User: The target is a cytoplasmic protein from Listeria weihenstephanensis, possibly just one domain of it, and the binder is an antibody Fv.

Target sequence: MKMIDDYCIGNKLLLATSKRCGCFHCLQIFDPREITMWLDAEDTAICPFCSIDAVLPELDELPISVDFLTELHQEWFE

Starting design: VH: EVQLVQSGPELKKPGASVKVSCKASGYTFTYYYINWVRQAPGQGLEWMGWISTYTGKPTYADDFKGRFVFSLDTSVSTAYLQISSLKAEDTAVYYCERTLLGLNWGQGTLVTVSS VL: DIQVTQSPSSLSASVGDRVTITCITSTDVDTSLNWYQQKPGKVPKLLISGSSRLRPGVPSRFSGSGSGTDFTLTISSLQPEDVATYYCLQSYGDPFTFGQGTKVEIK

This is the structural model for those sequences.
Amino acid sequence: MKMIDDYCIGNKLLLATSKRCGCFHCLQIFDPREITMWLDAEDTAICPFCSIDAVLPELDELPISVDFLTELHQEWFE
Amino acid sequence: EVQLVQSGPELKKPGASVKVSCKASGYTFTYYYINWVRQAPGQGLEWMGWISTYTGKPTYADDFKGRFVFSLDTSVSTAYLQISSLKAEDTAVYYCERTLLGLNWGQGTLVTVSS
Amino acid sequence: DIQVTQSPSSLSASVGDRVTITCITSTDVDTSLNWYQQKPGKVPKLLISGSSRLRPGVPSRFSGSGSGTDFTLTISSLQPEDVATYYCLQSYGDPFTFGQGTKVEIK
């Protein structure tokens, strides 16, 4: 398991191969194909619901759930 | 509050074994891997490897393949580092660290190997 | 393993000085380089993740930059409480590797 920035920055390729993703700012879980805005020359995802660059792809080491995203939100933003 | 509390210091002779514990609290233990980091006296930090708290599968850096064993007891949210056939060069502080956010380190466990 | 060369190994500077610490990796690690501070007798503390992302509660005099193989930690105005050893960590490859550390002291 890497650092959180390795999953939410420069994540276009990770998101292209994931079926699900989640934002740990607004806690929405969604299909990566809903992402329409990107930063850093279209390499870093912006959440389509809250506009924050806090989108995590679902991976074997990162199972996406509301409970998991809620824990990350509390530690990162609160 | 997230805490990682490690077992107390150990004084051992060469050839003995030691088992360091790292008890986690304040978060969902299976959501994050546990890293182990070594720091010999007056030296830098060395990354030893990690263990998946979900699968129990350890991964070791090359220098730590052999005498070093990571394990878990998920029923008590605890990770373990076992070192066998202790050598004087194993004298160090051993840290556990929760992955992903990089914010939570155990207080460290000094293992001293002396004849 | 990805080698990480940190420089200088130690430095001594006056309060208010600009301090620069450099890490060079043996292969391209994109922006997967992190900076830790370790004060004497304390556990390491994450200052900067993802090359340049300042962690909450870290003073704004700390900044990071770089991508690929060349990375820099800058303290714009050194303070007495910044006396510590600083480590970079590449988190791109398996295994992760630390730089050897930079000990920062006040003159």

How does this design sit on the target?

Expert: All the structures and binding outcomes here come from computational prediction, not from any assay. H: and L: mark the antibody's heavy and light chains, each numbered sequentially, and residues without a prefix are the target's.

In CDR-H1, H:T28, H:Y31 and H:Y32 meet a helical surface formed by D67, F68, E71 and L72. In CDR-H3, H:R98 makes a salt bridge with E75, H:L100 nestles among M1, I4, Y7, L62, F68 and L72, and H:L101 lies against I4, L72, E75 and W76. The light chain mainly holds the beginning of the target sequence, including K2, M3 and the acidic D5 and D6.

User: Is the H:T53->A mutant expected to keep, gain or lose binding?

Expert: It is likely to lose binding, so the starting design remains the current lead. Neither threonine nor alanine at this CDR-H2 position touches the target consistently, so the contacts don't explain the loss.

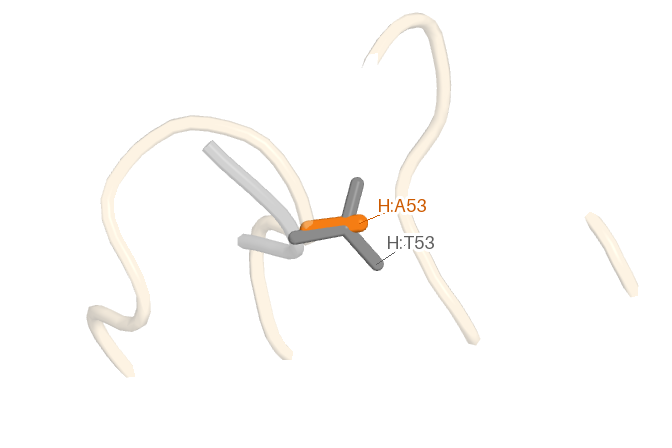
H:T53->A, with no target residue near enough to draw; close-ups show the old side chain in gray, the new one in orange and target residues in blue. Only one of the repeated predictions is pictured each time, with dashes for its possible hydrogen bonds; the text follows the consensus of the predictions, so the two can differ.

User: Is H:Y31->F a stronger or weaker binder than the current lead?

Expert: A stronger one by prediction, and it becomes the lead. Both rings rest against D67, F68 and E71. The tyrosine hydroxyl has no hydrogen bond to the target, so removing it may spare the cost of shielding a polar group from water. The gain comes even though L:G50 loses a backbone hydrogen bond to D5 and L:R53 a salt bridge with D53.

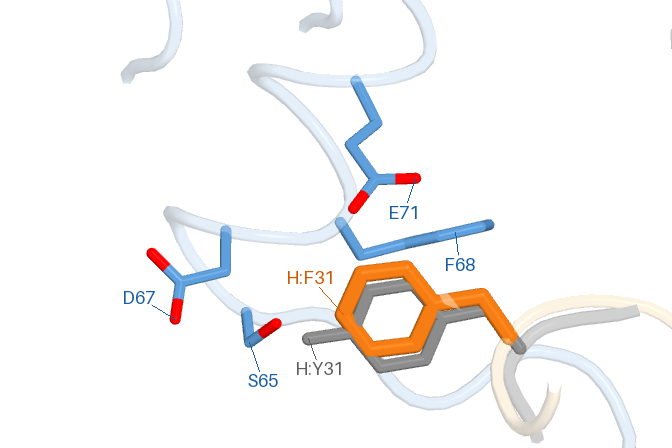
H:Y31->F beside D67, F68 and E71.

User: Is H:Y33->F favourable or unfavourable for binding?

Expert: Neither; it looks neutral in the prediction and is not kept. Either ring in this CDR-H1 position lies against M1 and E61, which suggests the hydroxyl adds little.

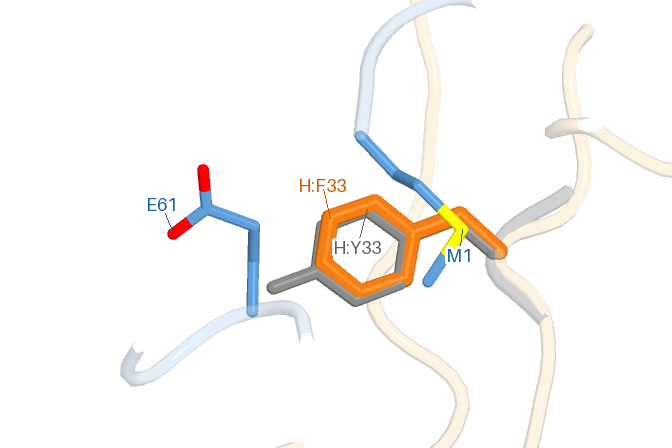
H:Y33->F with M1 and E61.

User: Does L:Y92->F make the binder less sticky toward the target?

Expert: No, it is modelled as equally sticky, and the lead is unchanged. This CDR-L3 residue hydrogen-bonds to K2 through its backbone, which phenylalanine does just as well.

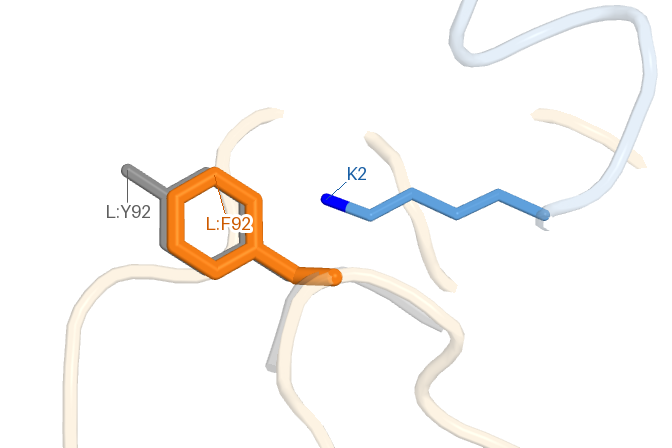
L:Y92->F next to K2.

User: Suppose L:S32->K is present. Does that make a poorer binder?

Expert: No, a better one is predicted, and the mutation joins H:Y31->F in the lead. The CDR-L1 serine hydrogen-bonds to D6, whereas the longer lysine lies along D6 and bonds to its backbone. A positive charge plausibly suits this acidic patch, although no salt bridge forms here.

The heavy chain also adjusts. H:Y32 gains a hydrogen bond to E71, H:Y33 reaches D60, and M1 leaves H:Y33, H:T99 and H:L100 for H:N35.

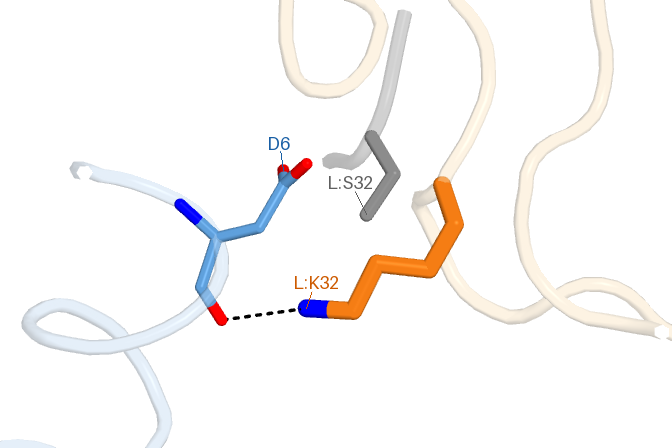
L:S32->K alongside D6.

User: On this new lead, does binding go down after H:Y33->F?

Expert: No, predicted binding stays level, and tyrosine is retained. The ring's neighbours are now D60 and E61, and phenylalanine keeps both, so the hydroxyl again seems dispensable.

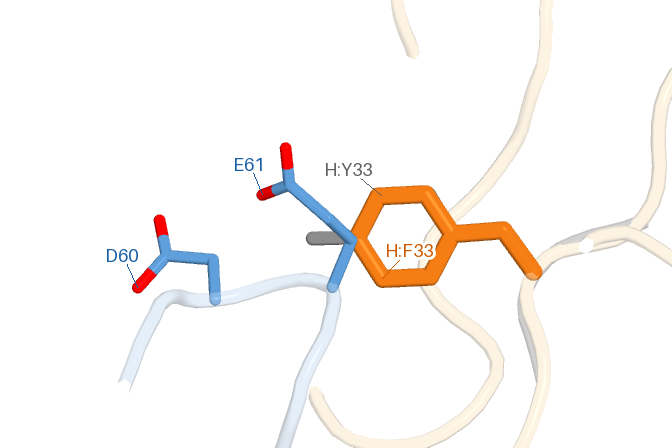
H:Y33->F with D60 and E61.

User: Should H:Y32->F keep, gain or lose binding?

Expert: It is likely to keep it, which leaves the lead as it is. Phenylalanine gives up tyrosine's contact with E71, hydrogen bond included, but still covers F68 and L72. That nonpolar contact appears to be what matters at this position.

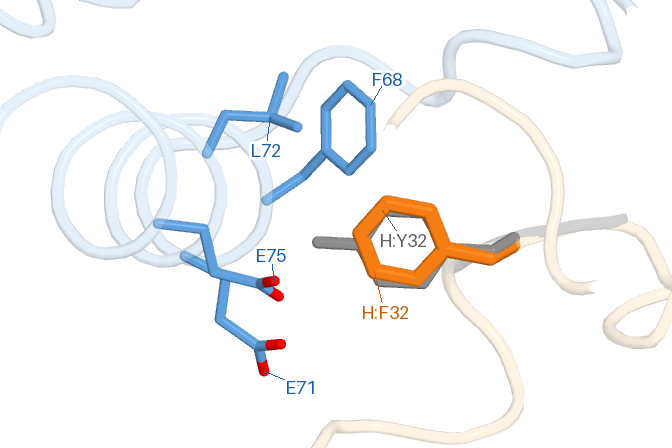
H:Y32->F among F68, E71, L72 and E75.

User: Is H:F31->M + L:L89->I + L:F96->P stronger or weaker than the current lead?

Expert: Neither; it is computed to bind equivalently and is not carried forward. Methionine keeps D67 and F68 but loses E71. In CDR-L3, isoleucine meets M1 as leucine does, and proline keeps M1 but lets go of K2.

Elsewhere, H:W50 reaches E61 and L:S91 hydrogen-bonds to D6, while L:D30 nears the like-charged D43 and L:Y36 loses a hydrogen bond to the M1 backbone. Gains and losses may cancel, so no single mutation can be called neutral.

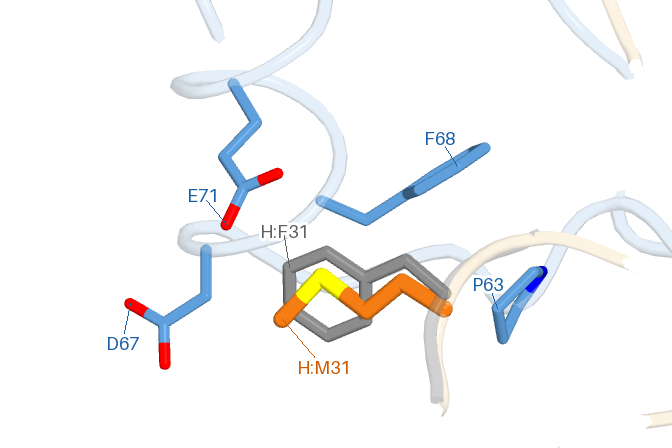
H:F31->M near P63, D67, F68 and E71.

User: Is the reversion H:F31->Y favourable or unfavourable?

Expert: Strongly unfavourable in the prediction, so phenylalanine stays. Tyrosine touches the same D67, F68 and E71, and the L:Y36 bond to the M1 backbone disappears. The contacts hardly account for so large a drop, but both direct comparisons favor the ring without a hydroxyl, suggesting that this site prefers a nonpolar side chain.

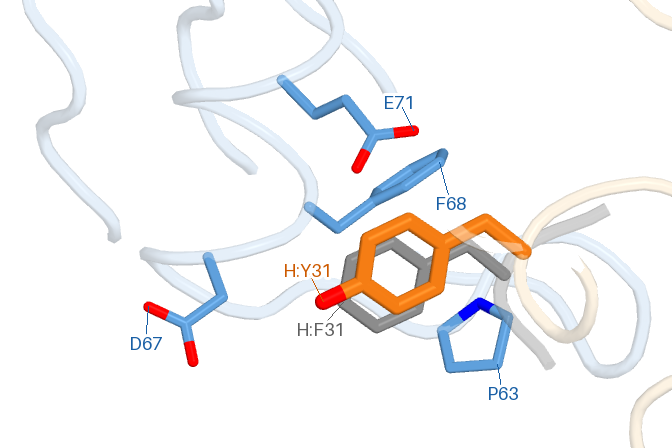
H:F31->Y near P63, D67, F68 and E71.

User: With H:Y54->K + H:L101->S + H:L103->N, does the binder become less sticky?

Expert: No, it is predicted to become stickier, and all three mutations enter the lead. In CDR-H2, lysine grazes P63, where tyrosine has no lasting contact. In CDR-H3, serine trades leucine's close fit against L72, E75 and W76 for glancing contact with M3, E75 and W76. Neither residue at H:103 engages the target consistently.

H:E97 gains a hydrogen bond to the M1 backbone, while L:Y36 loses its own and H:T99 loses one to the K2 backbone. Added positive charge near an acidic target or a resettled CDR-H3 might help, but the credit belongs only to the set.

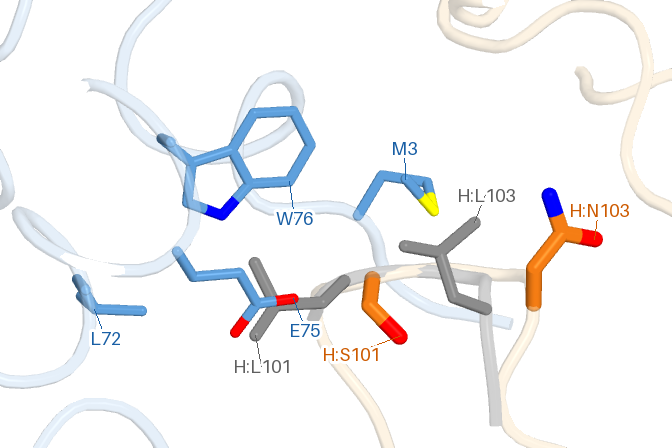
H:L101->S + H:L103->N, with M3, L72, E75 and W76.

User: Suppose the lead carries H:F31->R + H:Y32->V + H:N35->V. Is it a poorer binder?

Expert: Yes, a far poorer one by prediction, and it is set aside. In the lead, H:F31 and H:Y32 cover D67, F68, E71 and L72, and H:N35 touches M1. The mutant cannot be placed reliably on the target, so its contacts are unknown. Removing both rings from around F68 is a plausible cause, though the mutations cannot be separated.

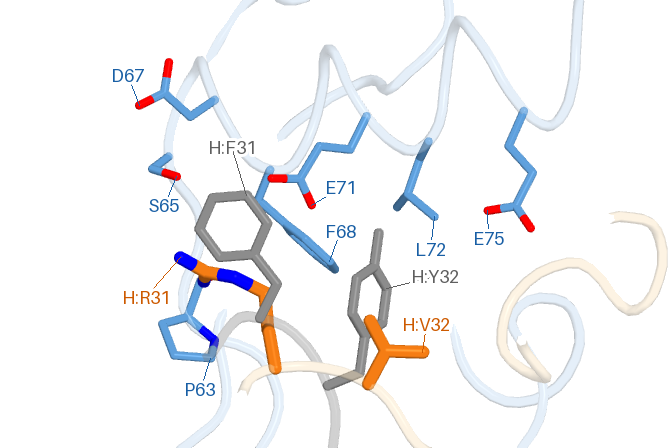
H:F31->R + H:Y32->V, with D67, F68, E71 and L72 among the target residues drawn.

User: Does binding go down after H:Y32->K?

Expert: Yes, predicted binding falls sharply, and the lead stands. Lysine abandons F68, E71 and L72 for E61, and the antibody shifts on the target. H:T28 loses a hydrogen bond to E71, and H:F31 slips off D67 and E71. New contacts from H:Y27 to E71 and from H:Y33 and H:W50 to M1 don't compensate. Since phenylalanine is tolerated here, the likely problem is replacing a ring with a charged chain over F68 and L72.

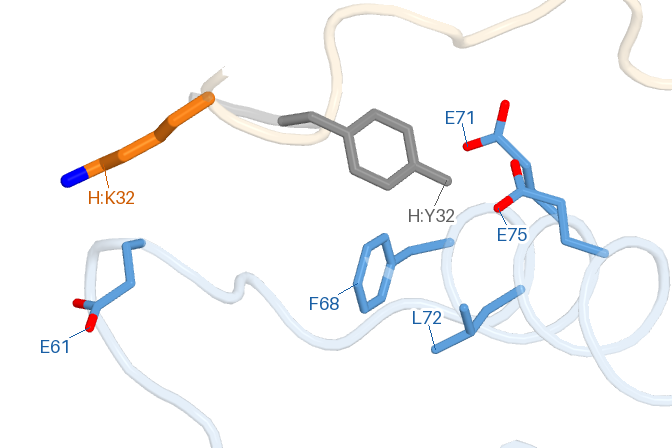
H:Y32->K with E61, F68, E71 and L72.

User: Is L:R53->W expected to keep, gain or lose binding?

Expert: It is likely to lose binding and is not adopted. The CDR-L2 arginine lies against D5 and I9 and forms a salt bridge with D5, while tryptophan retains only I9. L:K32 gains a salt bridge with D6, and L:S91 loses its close fit with K2. A bulky, uncharged ring seems a poor match for this acidic patch.

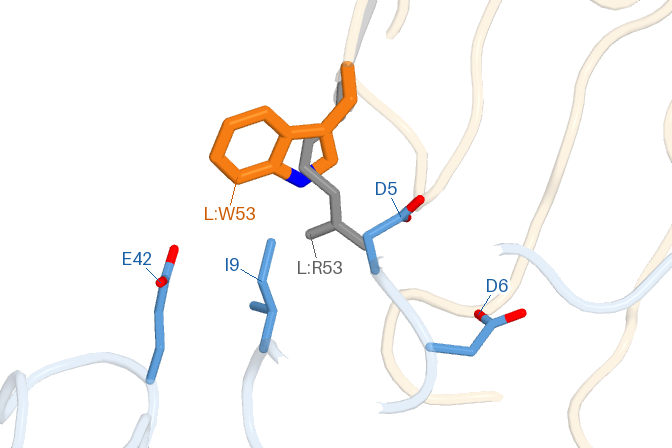
L:R53->W near D5, D6, I9 and E42.

User: Does H:T99->I give a stronger or weaker binder?

Expert: Neither; the prediction is equivalent, so threonine stays. This CDR-H3 residue only brushes K2, and isoleucine only brushes K2 and E61, so the added hydrophobic bulk probably finds little to fill. L:S91 again loosens against K2.

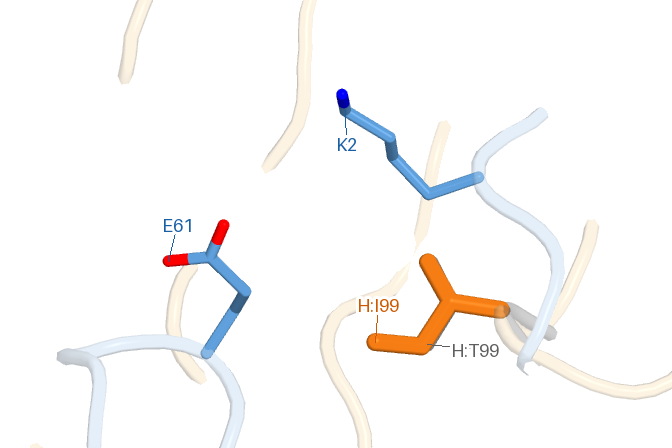
H:T99->I with K2 and E61.

User: Is L:R53->K favourable or unfavourable?

Expert: It looks neutral in the model, and the lead keeps arginine. Lysine only skims D5 and I9, without the salt bridge, and L:S49 loses its hydrogen bond to D5. Taken with the tryptophan result, this suggests that a flexible, positive side chain near D5 matters more than that particular bridge.

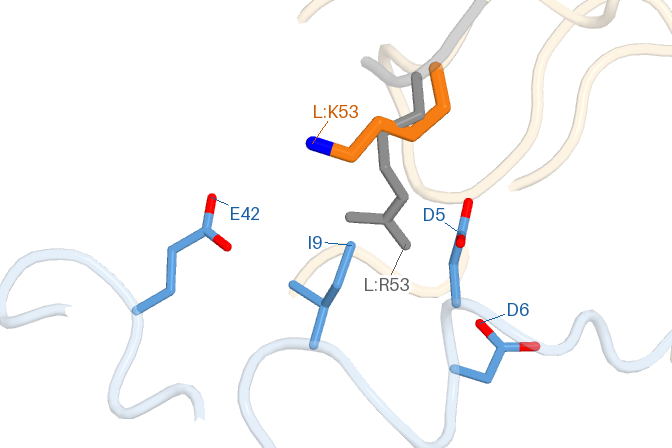
L:R53->K near D5, D6, I9 and E42.

User: Does L:S91->D make the binder less sticky?

Expert: No, it is predicted to be equally sticky and is not kept. Aspartate preserves this CDR-L3 serine's contact and backbone hydrogen bond with K2, adds a bond to the K2 backbone and reaches M1. However, it also puts negative charge near D6, which may offset those gains. M1 meanwhile meets H:V37, and its backbone switches from H:E97 to L:Y36.

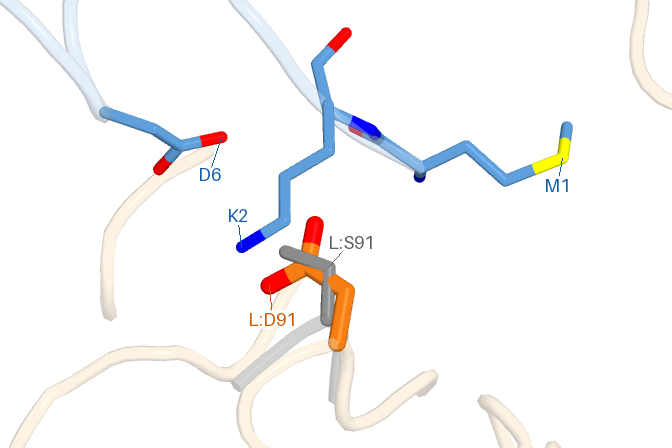
L:S91->D with M1, K2 and D6.

User: Which design is best overall?

Expert: The one carrying H:Y31->F + L:S32->K + H:Y54->K + H:L101->S + H:L103->N. It is predicted to bind far better than the starting design, with a confidently modelled interface.

Final design: VH: EVQLVQSGPELKKPGASVKVSCKASGYTFTFYYINWVRQAPGQGLEWMGWISTKTGKPTYADDFKGRFVFSLDTSVSTAYLQISSLKAEDTAVYYCERTLSGNNWGQGTLVTVSS VL: DIQVTQSPSSLSASVGDRVTITCITSTDVDTKLNWYQQKPGKVPKLLISGSSRLRPGVPSRFSGSGSGTDFTLTISSLQPEDVATYYCLQSYGDPFTFGQGTKVEIK

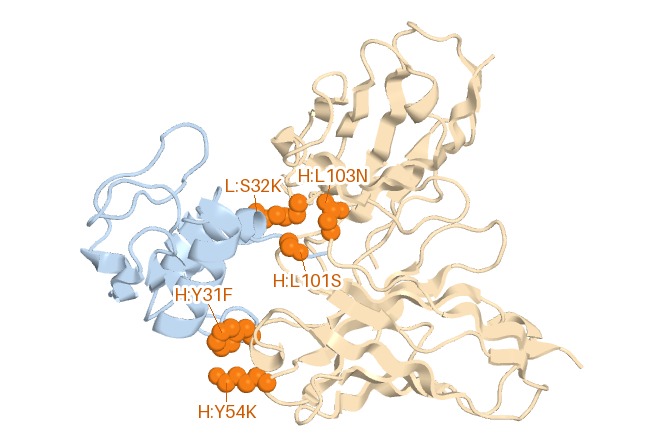
The whole final complex, with the target pale blue, the binder pale orange and side chains that differ from the start as orange spheres.

User: What does this target want from a binder?

Expert: The predictions favor nonpolar cover for the helical surface around F68 and L72: phenylalanine at H:31, and tyrosine or phenylalanine at H:32. Around the acidic D5 and D6 they favor positive side chains, with lysine at L:32 and arginine or lysine at L:53. H:Y54->K + H:L101->S + H:L103->N is supported only as a group.

Other modelled anchors are never mutated, so their preferences are untested. H:L100 fits against I4, Y7, L62 and F68 and makes backbone bonds with K2 and I4, H:T28 bonds to E71, and H:R98 pairs with E75. Both chains surround M1.

The predictions argue against tyrosine at H:31, lysine at H:32, tryptophan at L:53 and, for unclear reasons, alanine at H:53. They show no benefit from removing the hydroxyl at H:33 or L:92, or from isoleucine at H:99 or aspartate at L:91.